The binder covers a stretch of β-strands and adjoining loops on a YopX family protein, where exposed tyrosines and aliphatic side chains lie among mostly acidic charged residues. It is a 63-residue minibinder that meets this surface mainly through a helix. All structures and binding outcomes here are computed predictions, not measurements.

Target sequence: MREIKFRGYAVEEMINSQWIEDAFGVEDIEYTNGKISTYLLTPYGDYEVIKKSVGQYTGLKDKNGIDIYEGDIFKDYESRIKEVVWKDNGFKYKYKFVRSYMGEKYVETIYKELGNNTQDKRWGIEVIGNTYENPEVLEVKQWK

Starting binder sequence: MSDSKRKIISTPEAIIVTLTYAGQALIVISPASEGLTEEQAYRRARKAYREFLKEYRRRYLGE

The two are predicted to dock like this:
């Protein structure tokens, strides 16, 4: 059974890591002036986080035993760079595929199921970053 | 999961934040004279809540 948990990048300065990872819930608080703050709910208290950094645990680990979250960027066994997303009621990975036709290039976005062999030492994946901290990795590697 | 575990109530006299844990409520009141926004009052409350949980865990869970 998949453990239900969330992560998010803390707004306040934290000592060891800016990532809050033991969250069992996410709550948006809207104030009367219309401003919205996002909090992760943990057994140790509530922490305000950057909304766009929030991601759900997939229930899977990478080849190094690292928990794989929505928004993670990973390298597959052929060193291809992919992004973990939630789409169509499931965790998937996406990448861009460049196709040439009559001398023009076309970019297609491909979505595939995030399988259950991510932890395999030969064929598994390696988390190398996330879309909040490392968006530049997708710009350089996404085309391959 | 519809239970009100985190609640903000603004009145002319105060901003009242209620945070619930294990059937107990921590209530943090920020009087209007302090001039806090709801956001500031909520941040104050959540910091107090973390201290409450830290003390609870130390006293009753051996941490």
């Amino acid at each position: 059974m998949r453990e239900i948990k969330f992560r998010g990048y803390a707004v306040e300065e934290m000592i060891n890591s800016q990532w809050i990872e033991d969250a069992f819930g996410v709550e948006d608080i809207e104030y009367t002036n219309g401003k919205i703050s996002t909090y992760l709910l943990t057994p140790y208290g509530d922490y305000e986080v950057i909304k766009k950094s929030v991601g759900q645990y997939t229930g899977l680990k990478d080849k190094n035993g690292i928990d794989i979250y929505e928004g993670d960027i990973f390298k597959d066994y052929e060193s291809r760079i992919k992004e973990v997303v939630w789409k169509d009621n499931g965790f998937k990975y996406k990448y861009k595929f460049v196709r040439s036709y009559m001398g023009e290039k076309y970019v297609e976005t491909i979505y595939k199921e995030l399988g259950n062999n991510t932890q395999d030492k030969r064929w598994g994946i390696e988390v190398i970053g996330n879309t909040y901290e490392n968006p530049e990795v997708l710009e350089v590697k996404q085309w391959k | 999961m519809s239970d009100s575990k985190r609640k903000i109530i603004s009145t002319p006299e105060a901003i009242i934040v209620t945070l619930t844990y294990a059937g107990q409520a921590l209530i943090v009141i920020s009087p209007a004279s302090e001039g806090l926004t709801e956001e500031q009052a909520y941040r104050r409350a959540r910091k107090a809540y973390r201290e409450f949980l830290k003390e609870y865990r130390r006293r009753y869970l051996g941490e």

Each design is made from, and compared with, the best design so far, initially the starting binder.

## Design 1

Problem: Do Arg6Val, Thr20Tyr and Leu26Ile together leave the binder's affinity intact?

Solution: No, predicted affinity drops. None of the original residues, in a loop and two strands, steadily touches the target, yet the variant cannot be placed reliably. Lost contacts do not explain this, and the changes are set aside.

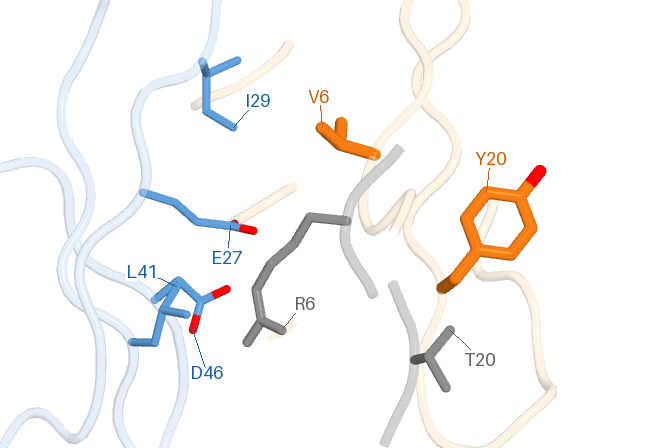
Arg6Val and Thr20Tyr, with old side chains in gray, new ones in orange, and target Glu27, Ile29, Leu41 and Asp46 in blue. Each close-up shows one of several predicted models, with close polar atoms joined by dashes; only those that persist from model to model count as bonds in the text.

## Design 2

Problem: Consider Tyr42His. Does it raise, lower or preserve binding?

Solution: It is predicted to preserve it. Either ring at this helix position rests against target Ile29, Tyr31 and Tyr39. Histidine adds a hydrogen bond to Tyr31, and binder Arg6 now reaches target Ile29, but without a clear gain the starting binder stays.

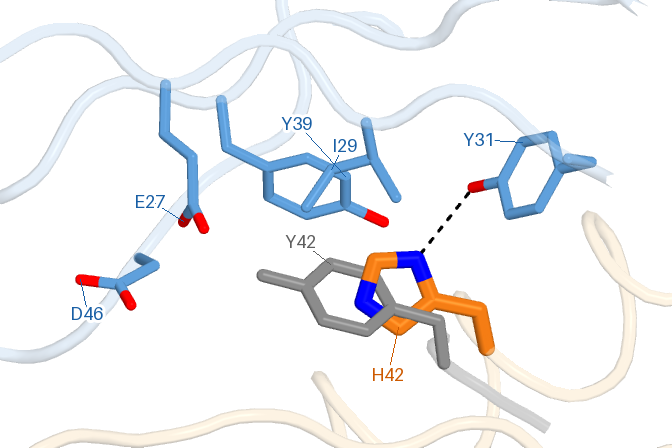
Tyr42His beside target Ile29, Tyr31 and Tyr39.

## Design 3

Problem: Would Arg46Lys make the binder better?

Solution: Probably not; it looks worse. Arg46, in the helix, lies against target Tyr39 and Asp46, and with lysine no dependable binding arrangement emerges. Both are positive, so charge alone seems insufficient here.

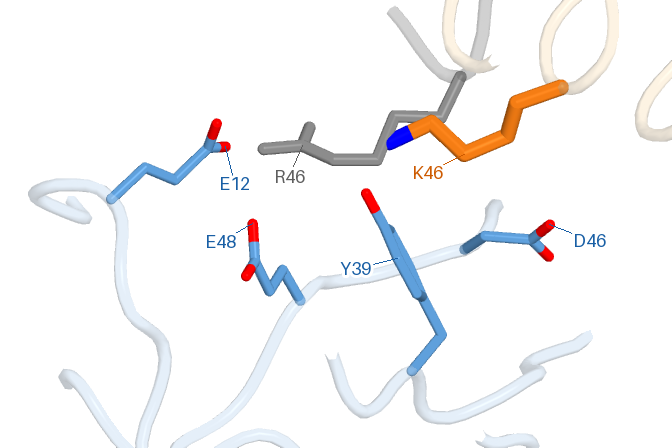
Arg46Lys near target Tyr39 and Asp46.

## Design 4

Problem: Is Leu53Val a neutral change as far as binding goes?

Solution: Yes, it is modelled as neutral. Leucine and the shorter valine both reach from the helix to target Tyr44, suggesting some tolerance in size. Leu53 remains.

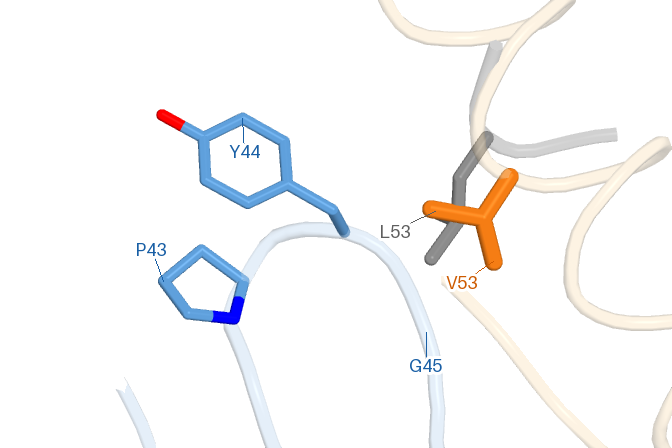
Leu53Val beside target Pro43, Tyr44 and Gly45.

## Design 5

Problem: Could Arg6Val alone weaken the interaction?

Solution: Yes, it is expected to weaken it. Arg6 has no lasting target contact, yet valine leaves the binder's placement uncertain. A β-branched residue may alter the loop's shape, though the contacts offer no explanation. This change could by itself account for Design 1.

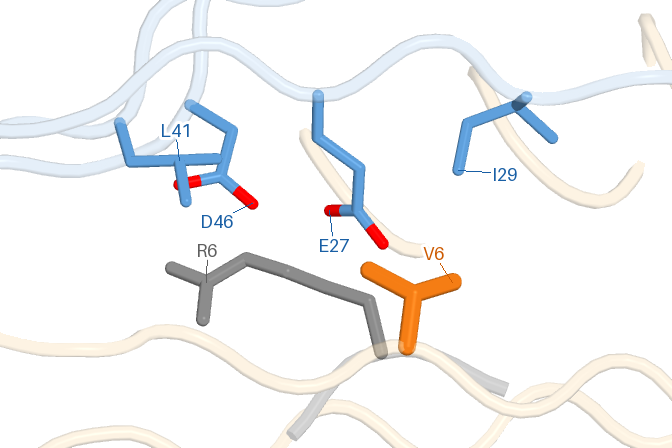
Arg6Val laid onto the earlier design's pose, near target Glu27 and Ile29.

## Design 6

Problem: Can you tell whether Arg50Val is likely to hurt the interaction?

Solution: Yes, it likely hurts predicted binding. From the helix, Arg50 forms a salt bridge with target Glu12 and lies against Gly45 and Tyr47. Valine has neither the charge nor the reach, which may be why no convincing complex emerges.

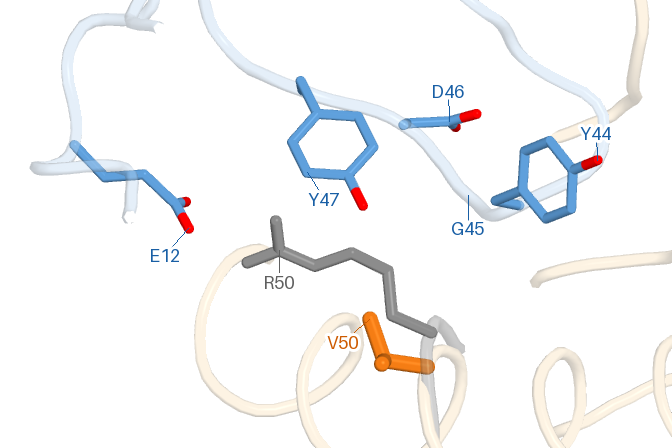
Arg50Val laid onto the earlier design's pose, near target Glu12, Gly45 and Tyr47.

## Design 7

Problem: Do Asp3Arg, Arg6Pro and Tyr42His together leave affinity unchanged?

Solution: No, predicted affinity rises greatly. Loop positions 3 and 6, previously without steady contacts, now engage the target. Arg3 forms a salt bridge with target Asp46, touches Phe24 and hydrogen-bonds to the Thr42 backbone, while binder Pro6 rests on target Ile29. His42 again hydrogen-bonds to target Tyr31, and binder Lys47 meets target Glu12.

A positive charge plausibly suits this acidic patch better than aspartate, and proline may stiffen the loop. Tyr42His was neutral alone, which points toward the loop, but no single change can take the credit. All three are carried forward.

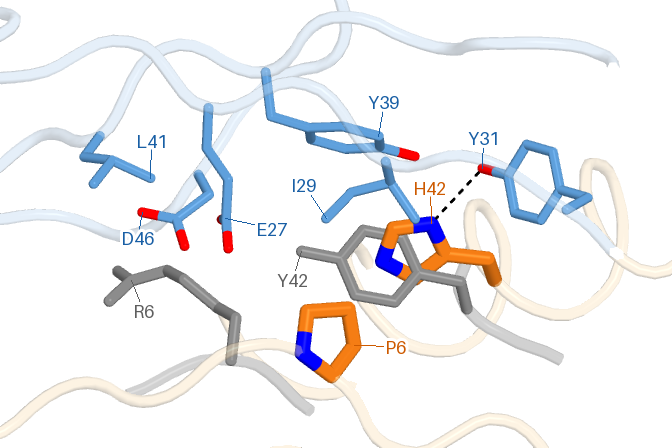
Tyr42His and Arg6Pro with target Ile29, Tyr31 and Tyr39.

## Design 8

Problem: Consider Arg50Tyr. Does it raise, lower or preserve binding?

Solution: It lowers predicted binding sharply. Arg50 pairs with target Glu12 and here also hydrogen-bonds to the Asp46 backbone. Tyrosine loses these links and only grazes target Tyr44 and Tyr47, so aromatic bulk seems a poor substitute.

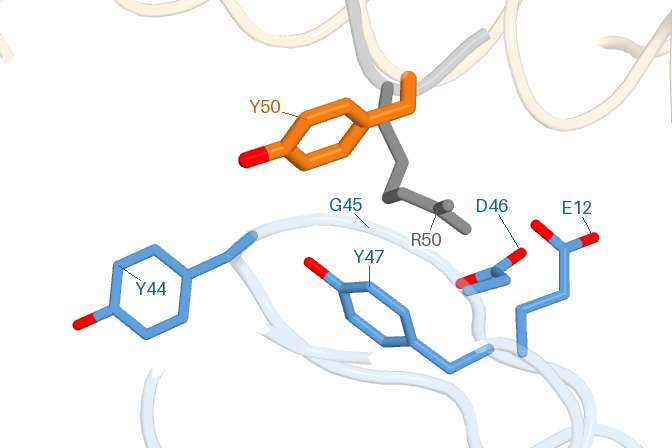
Arg50Tyr near target Glu12, Tyr44 and Tyr47.

## Design 9

Problem: Would Ile8Phe, Glu39Val and Arg50Ile make the binder better?

Solution: Probably not; it looks far worse. Strand residue Ile8 and helix residue Glu39 both touch target Tyr31, and Glu39 pairs with target Lys35. The variant, stripped of the charges at 39 and 50, has no reliable placement. Losing Arg50 is a likely contributor, though the effects cannot be separated.

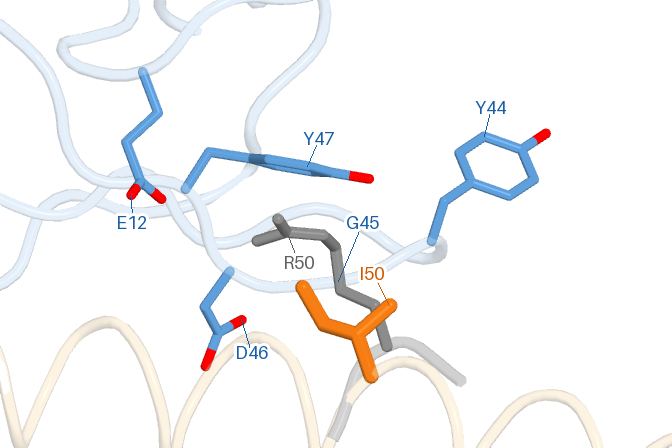
Arg50Ile near target Glu12, Asp46 and Tyr47.

## Design 10

Problem: Are Ser2Ala, Ile8Leu and Leu53Val together neutral for binding?

Solution: No, they are predicted to be detrimental. Loop position 2 still has no steady partner, Leu8 keeps the contact with target Tyr31, and Val53 sits against target Tyr44, which leucine only brushed. Binder Lys47 leaves target Glu12, but the contacts give no clear cause.

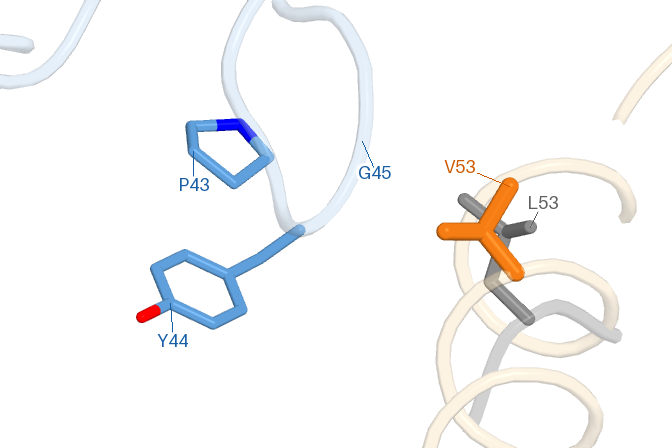
Leu53Val beside target Tyr44 and Gly45.

## Design 11

Problem: Could Glu39Trp weaken the interaction?

Solution: Unlikely; modelled binding stays similar. Tryptophan gives up the salt bridge to target Lys35 but lies against Tyr31, Asn33 and Lys35, and removes a negative charge near target Glu48. These effects may cancel. Glu39 is retained.

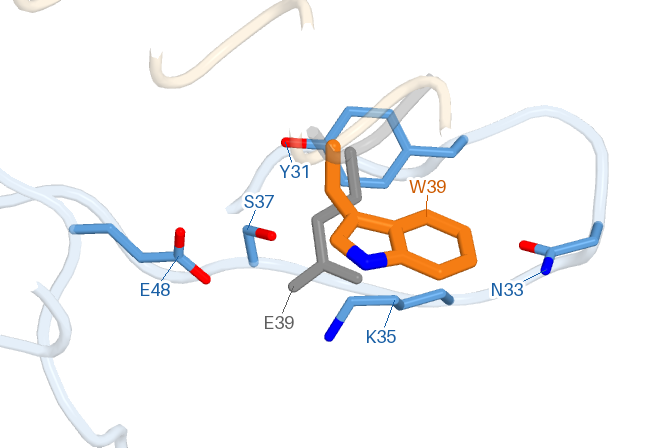
Glu39Trp with target Tyr31, Asn33, Lys35 and Glu48.

## Design 12

Problem: Would you expect Glu38Arg to hurt the interaction?

Solution: Yes, predicted binding suffers badly. Glu38, in the helix, rests against target Tyr31 and Thr32 and hydrogen-bonds to both the side chain and backbone of Thr32. Arginine loses the backbone bond and the packing on Thr32, and the binder shifts. A carboxylate accepts hydrogen bonds whereas arginine's side chain donates them, so glutamate may provide an anchor that arginine cannot.

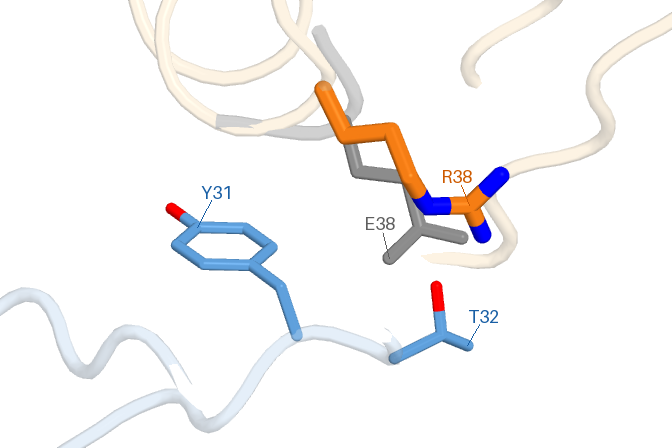
Glu38Arg beside target Tyr31 and Thr32.

## Design 13

Problem: Does Arg50Val leave affinity intact in the best design so far?

Solution: No, predicted affinity drops. Valine still touches target Tyr47 but loses the links to Glu12, Gly45 and the Asp46 backbone. Binder Arg43 picks up a salt bridge with target Glu12, apparently without making up the loss.

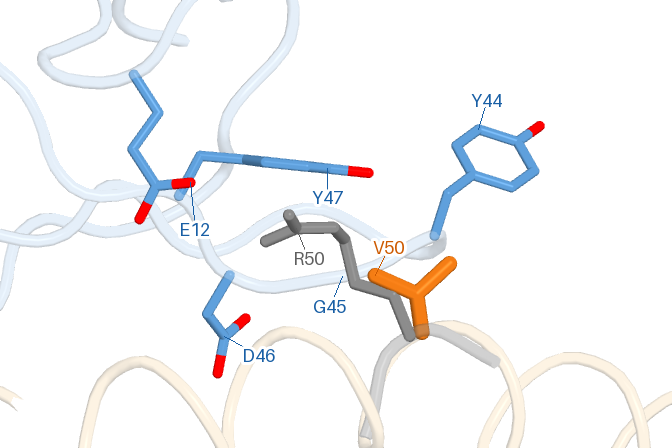
Arg50Val near target Glu12, Asp46 and Tyr47.

## Design 14

Problem: Consider Arg46Val. Does it raise, lower or preserve binding?

Solution: It raises predicted binding. Valine keeps the packing against target Tyr39 and Asp46 while giving up salt bridges to Glu27 and Asp46. The binder's loop adjusts: Arg3 leaves target Phe24 and Thr42 and pairs with Glu27, and binder Lys5 settles against target Glu27 and Ile29.

A compact, uncharged residue may leave this acidic patch free for the loop. That would fit the poor result with long, charged lysine, although lysine was tested with the original loop. Val46 is carried forward.

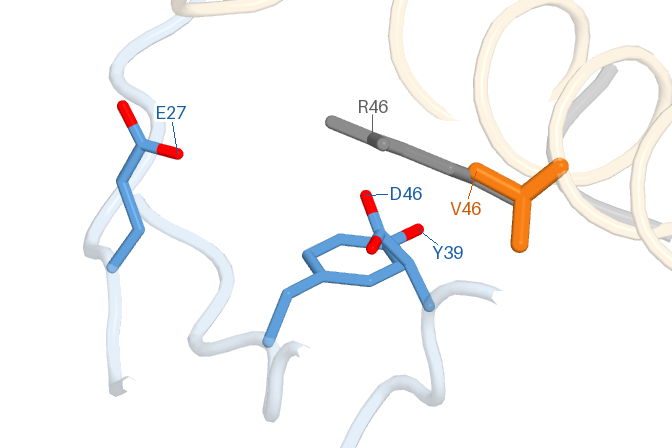
Arg46Val with target Glu27, Tyr39 and Asp46.

## Design 15

Problem: Would Pro6Tyr, Glu39Arg and Arg50Ile make the binder better?

Solution: Probably not; it looks much worse. The changes remove the proline resting on target Ile29, put a positive charge near target Lys35 and take away the salt bridge to target Glu12. No trustworthy complex results, and any of the three could contribute.

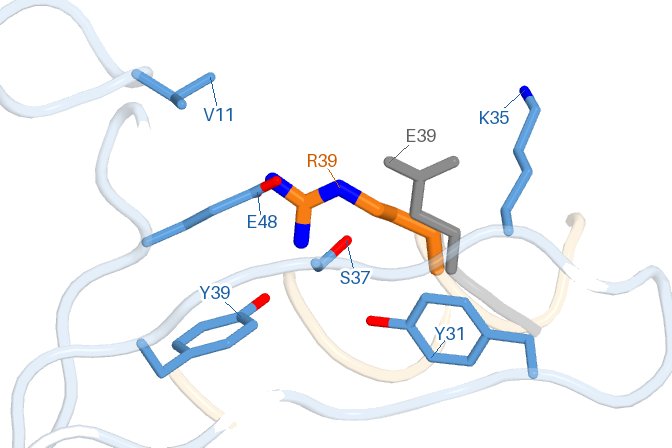
Glu39Arg laid onto the earlier design's pose, near target Tyr31, Lys35, Ser37 and Glu48.

## Design 16

Problem: Is Tyr49Phe neutral as far as binding goes?

Solution: No, it is predicted to be beneficial. In this background, neither ring at this helix position steadily touches the target. Binder Lys47 regains target Glu12 while binder Met1 leaves target Pro43, which does not clearly explain why removing a hydroxyl helps. Phe49 is carried forward.

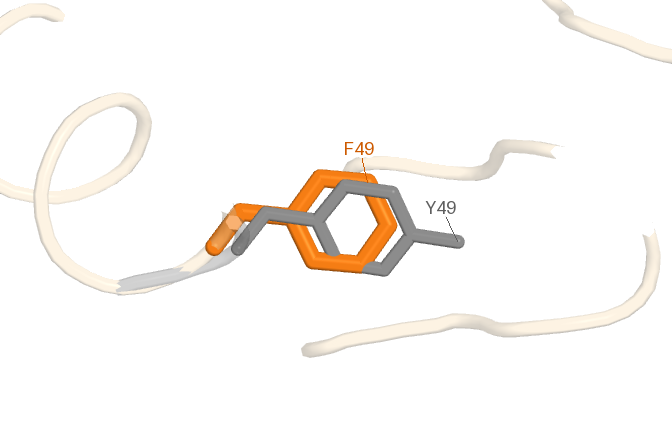
Tyr49Phe, with no target residue close enough to be drawn.

## Design 17

Problem: Could Arg3Met weaken the interaction?

Solution: Yes, modelled binding weakens. Methionine keeps the contact with target Leu41 and adds Phe24, but cannot form arginine's salt bridges to Glu27 and Asp46. Both side chains are long and flexible, so the missing charge is the likely cause.

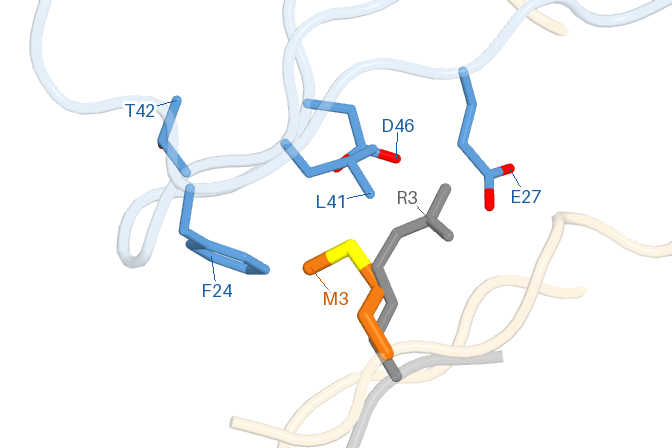
Arg3Met with target Phe24, Glu27, Leu41 and Asp46.

## Design 18

Problem: Can you say whether Tyr21His, Lys47Arg and Arg50Lys are likely to hurt the interaction?

Solution: Yes, together they are predicted to hurt it. In its strand, His21 keeps tyrosine's contact with target Pro43 and adds a backbone hydrogen bond there, but loses Phe24. Arg47 only skims target Glu12. Lys50 keeps the packing and backbone bond of Arg50 but not the salt bridge to Glu12, perhaps because it is shorter. The blame cannot be assigned to one change.

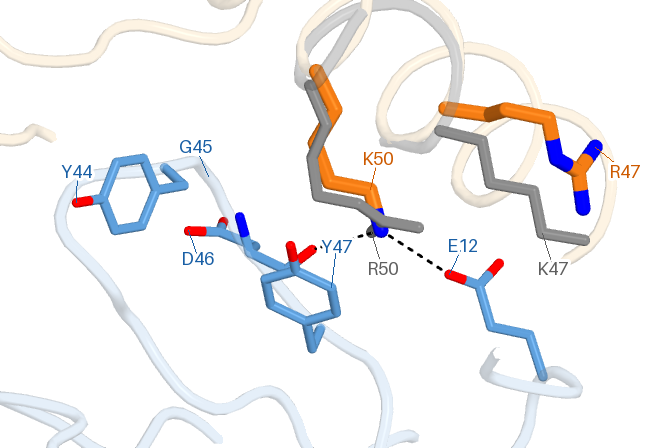
Arg50Lys and Lys47Arg near target Glu12, Asp46 and Tyr47.

## Design 19

Problem: Does Glu38Tyr leave the binder's affinity intact?

Solution: No, predicted affinity falls steeply. The glutamate that hydrogen-bonds to target Thr32 is gone, and the binder's position becomes uncertain. Like arginine, a bulky ring seems unable to stand in for the carboxylate.

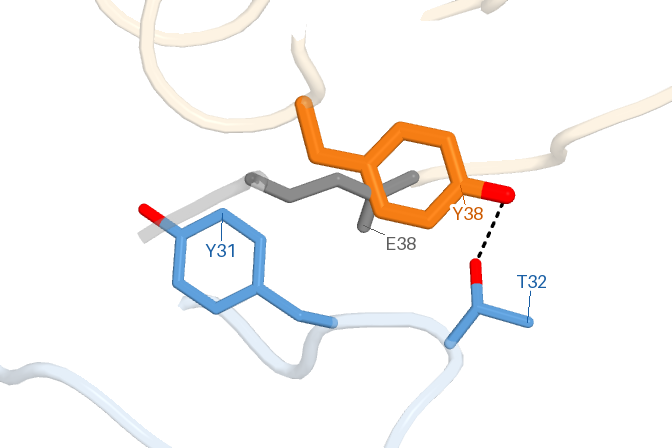
Glu38Tyr beside target Tyr31 and Thr32.

## What this target wants

The best design overall is Design 16, predicted to bind far better than the start. It carries Asp3Arg, Arg6Pro, Tyr42His, Arg46Val and Tyr49Phe.

Final binder sequence: MSRSKPKIISTPEAIIVTLTYAGQALIVISPASEGLTEEQAHRRAVKAFREFLKEYRRRYLGE

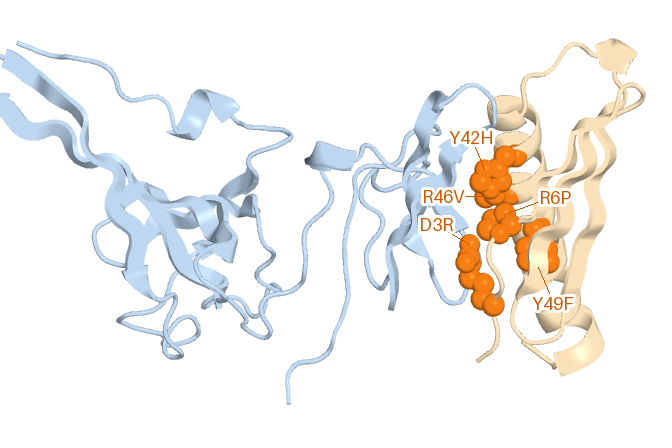
The final complex, with the target in pale blue, the binder in pale orange and side chains that differ from the start as orange spheres.

The predictions favor a helix anchored by Glu38, hydrogen-bonded to target Thr32, and by Arg50, which reaches target Glu12 and the Asp46 backbone. Between them, they suit histidine or tyrosine at 42, against target Ile29, Tyr31 and Tyr39, and a compact valine at 46. In the binder's loop they favor a positive Arg3 facing target Glu27 and Asp46, accompanied by Pro6 against target Ile29. Phenylalanine is preferred to tyrosine at 49, for unclear reasons, while 39 tolerates tryptophan and 53 tolerates valine as single changes.

The predictions argue against replacing Glu38 or Arg50, removing the charge at 3, or placing valine at 6. They also caution against treating lysine and arginine as interchangeable on this surface.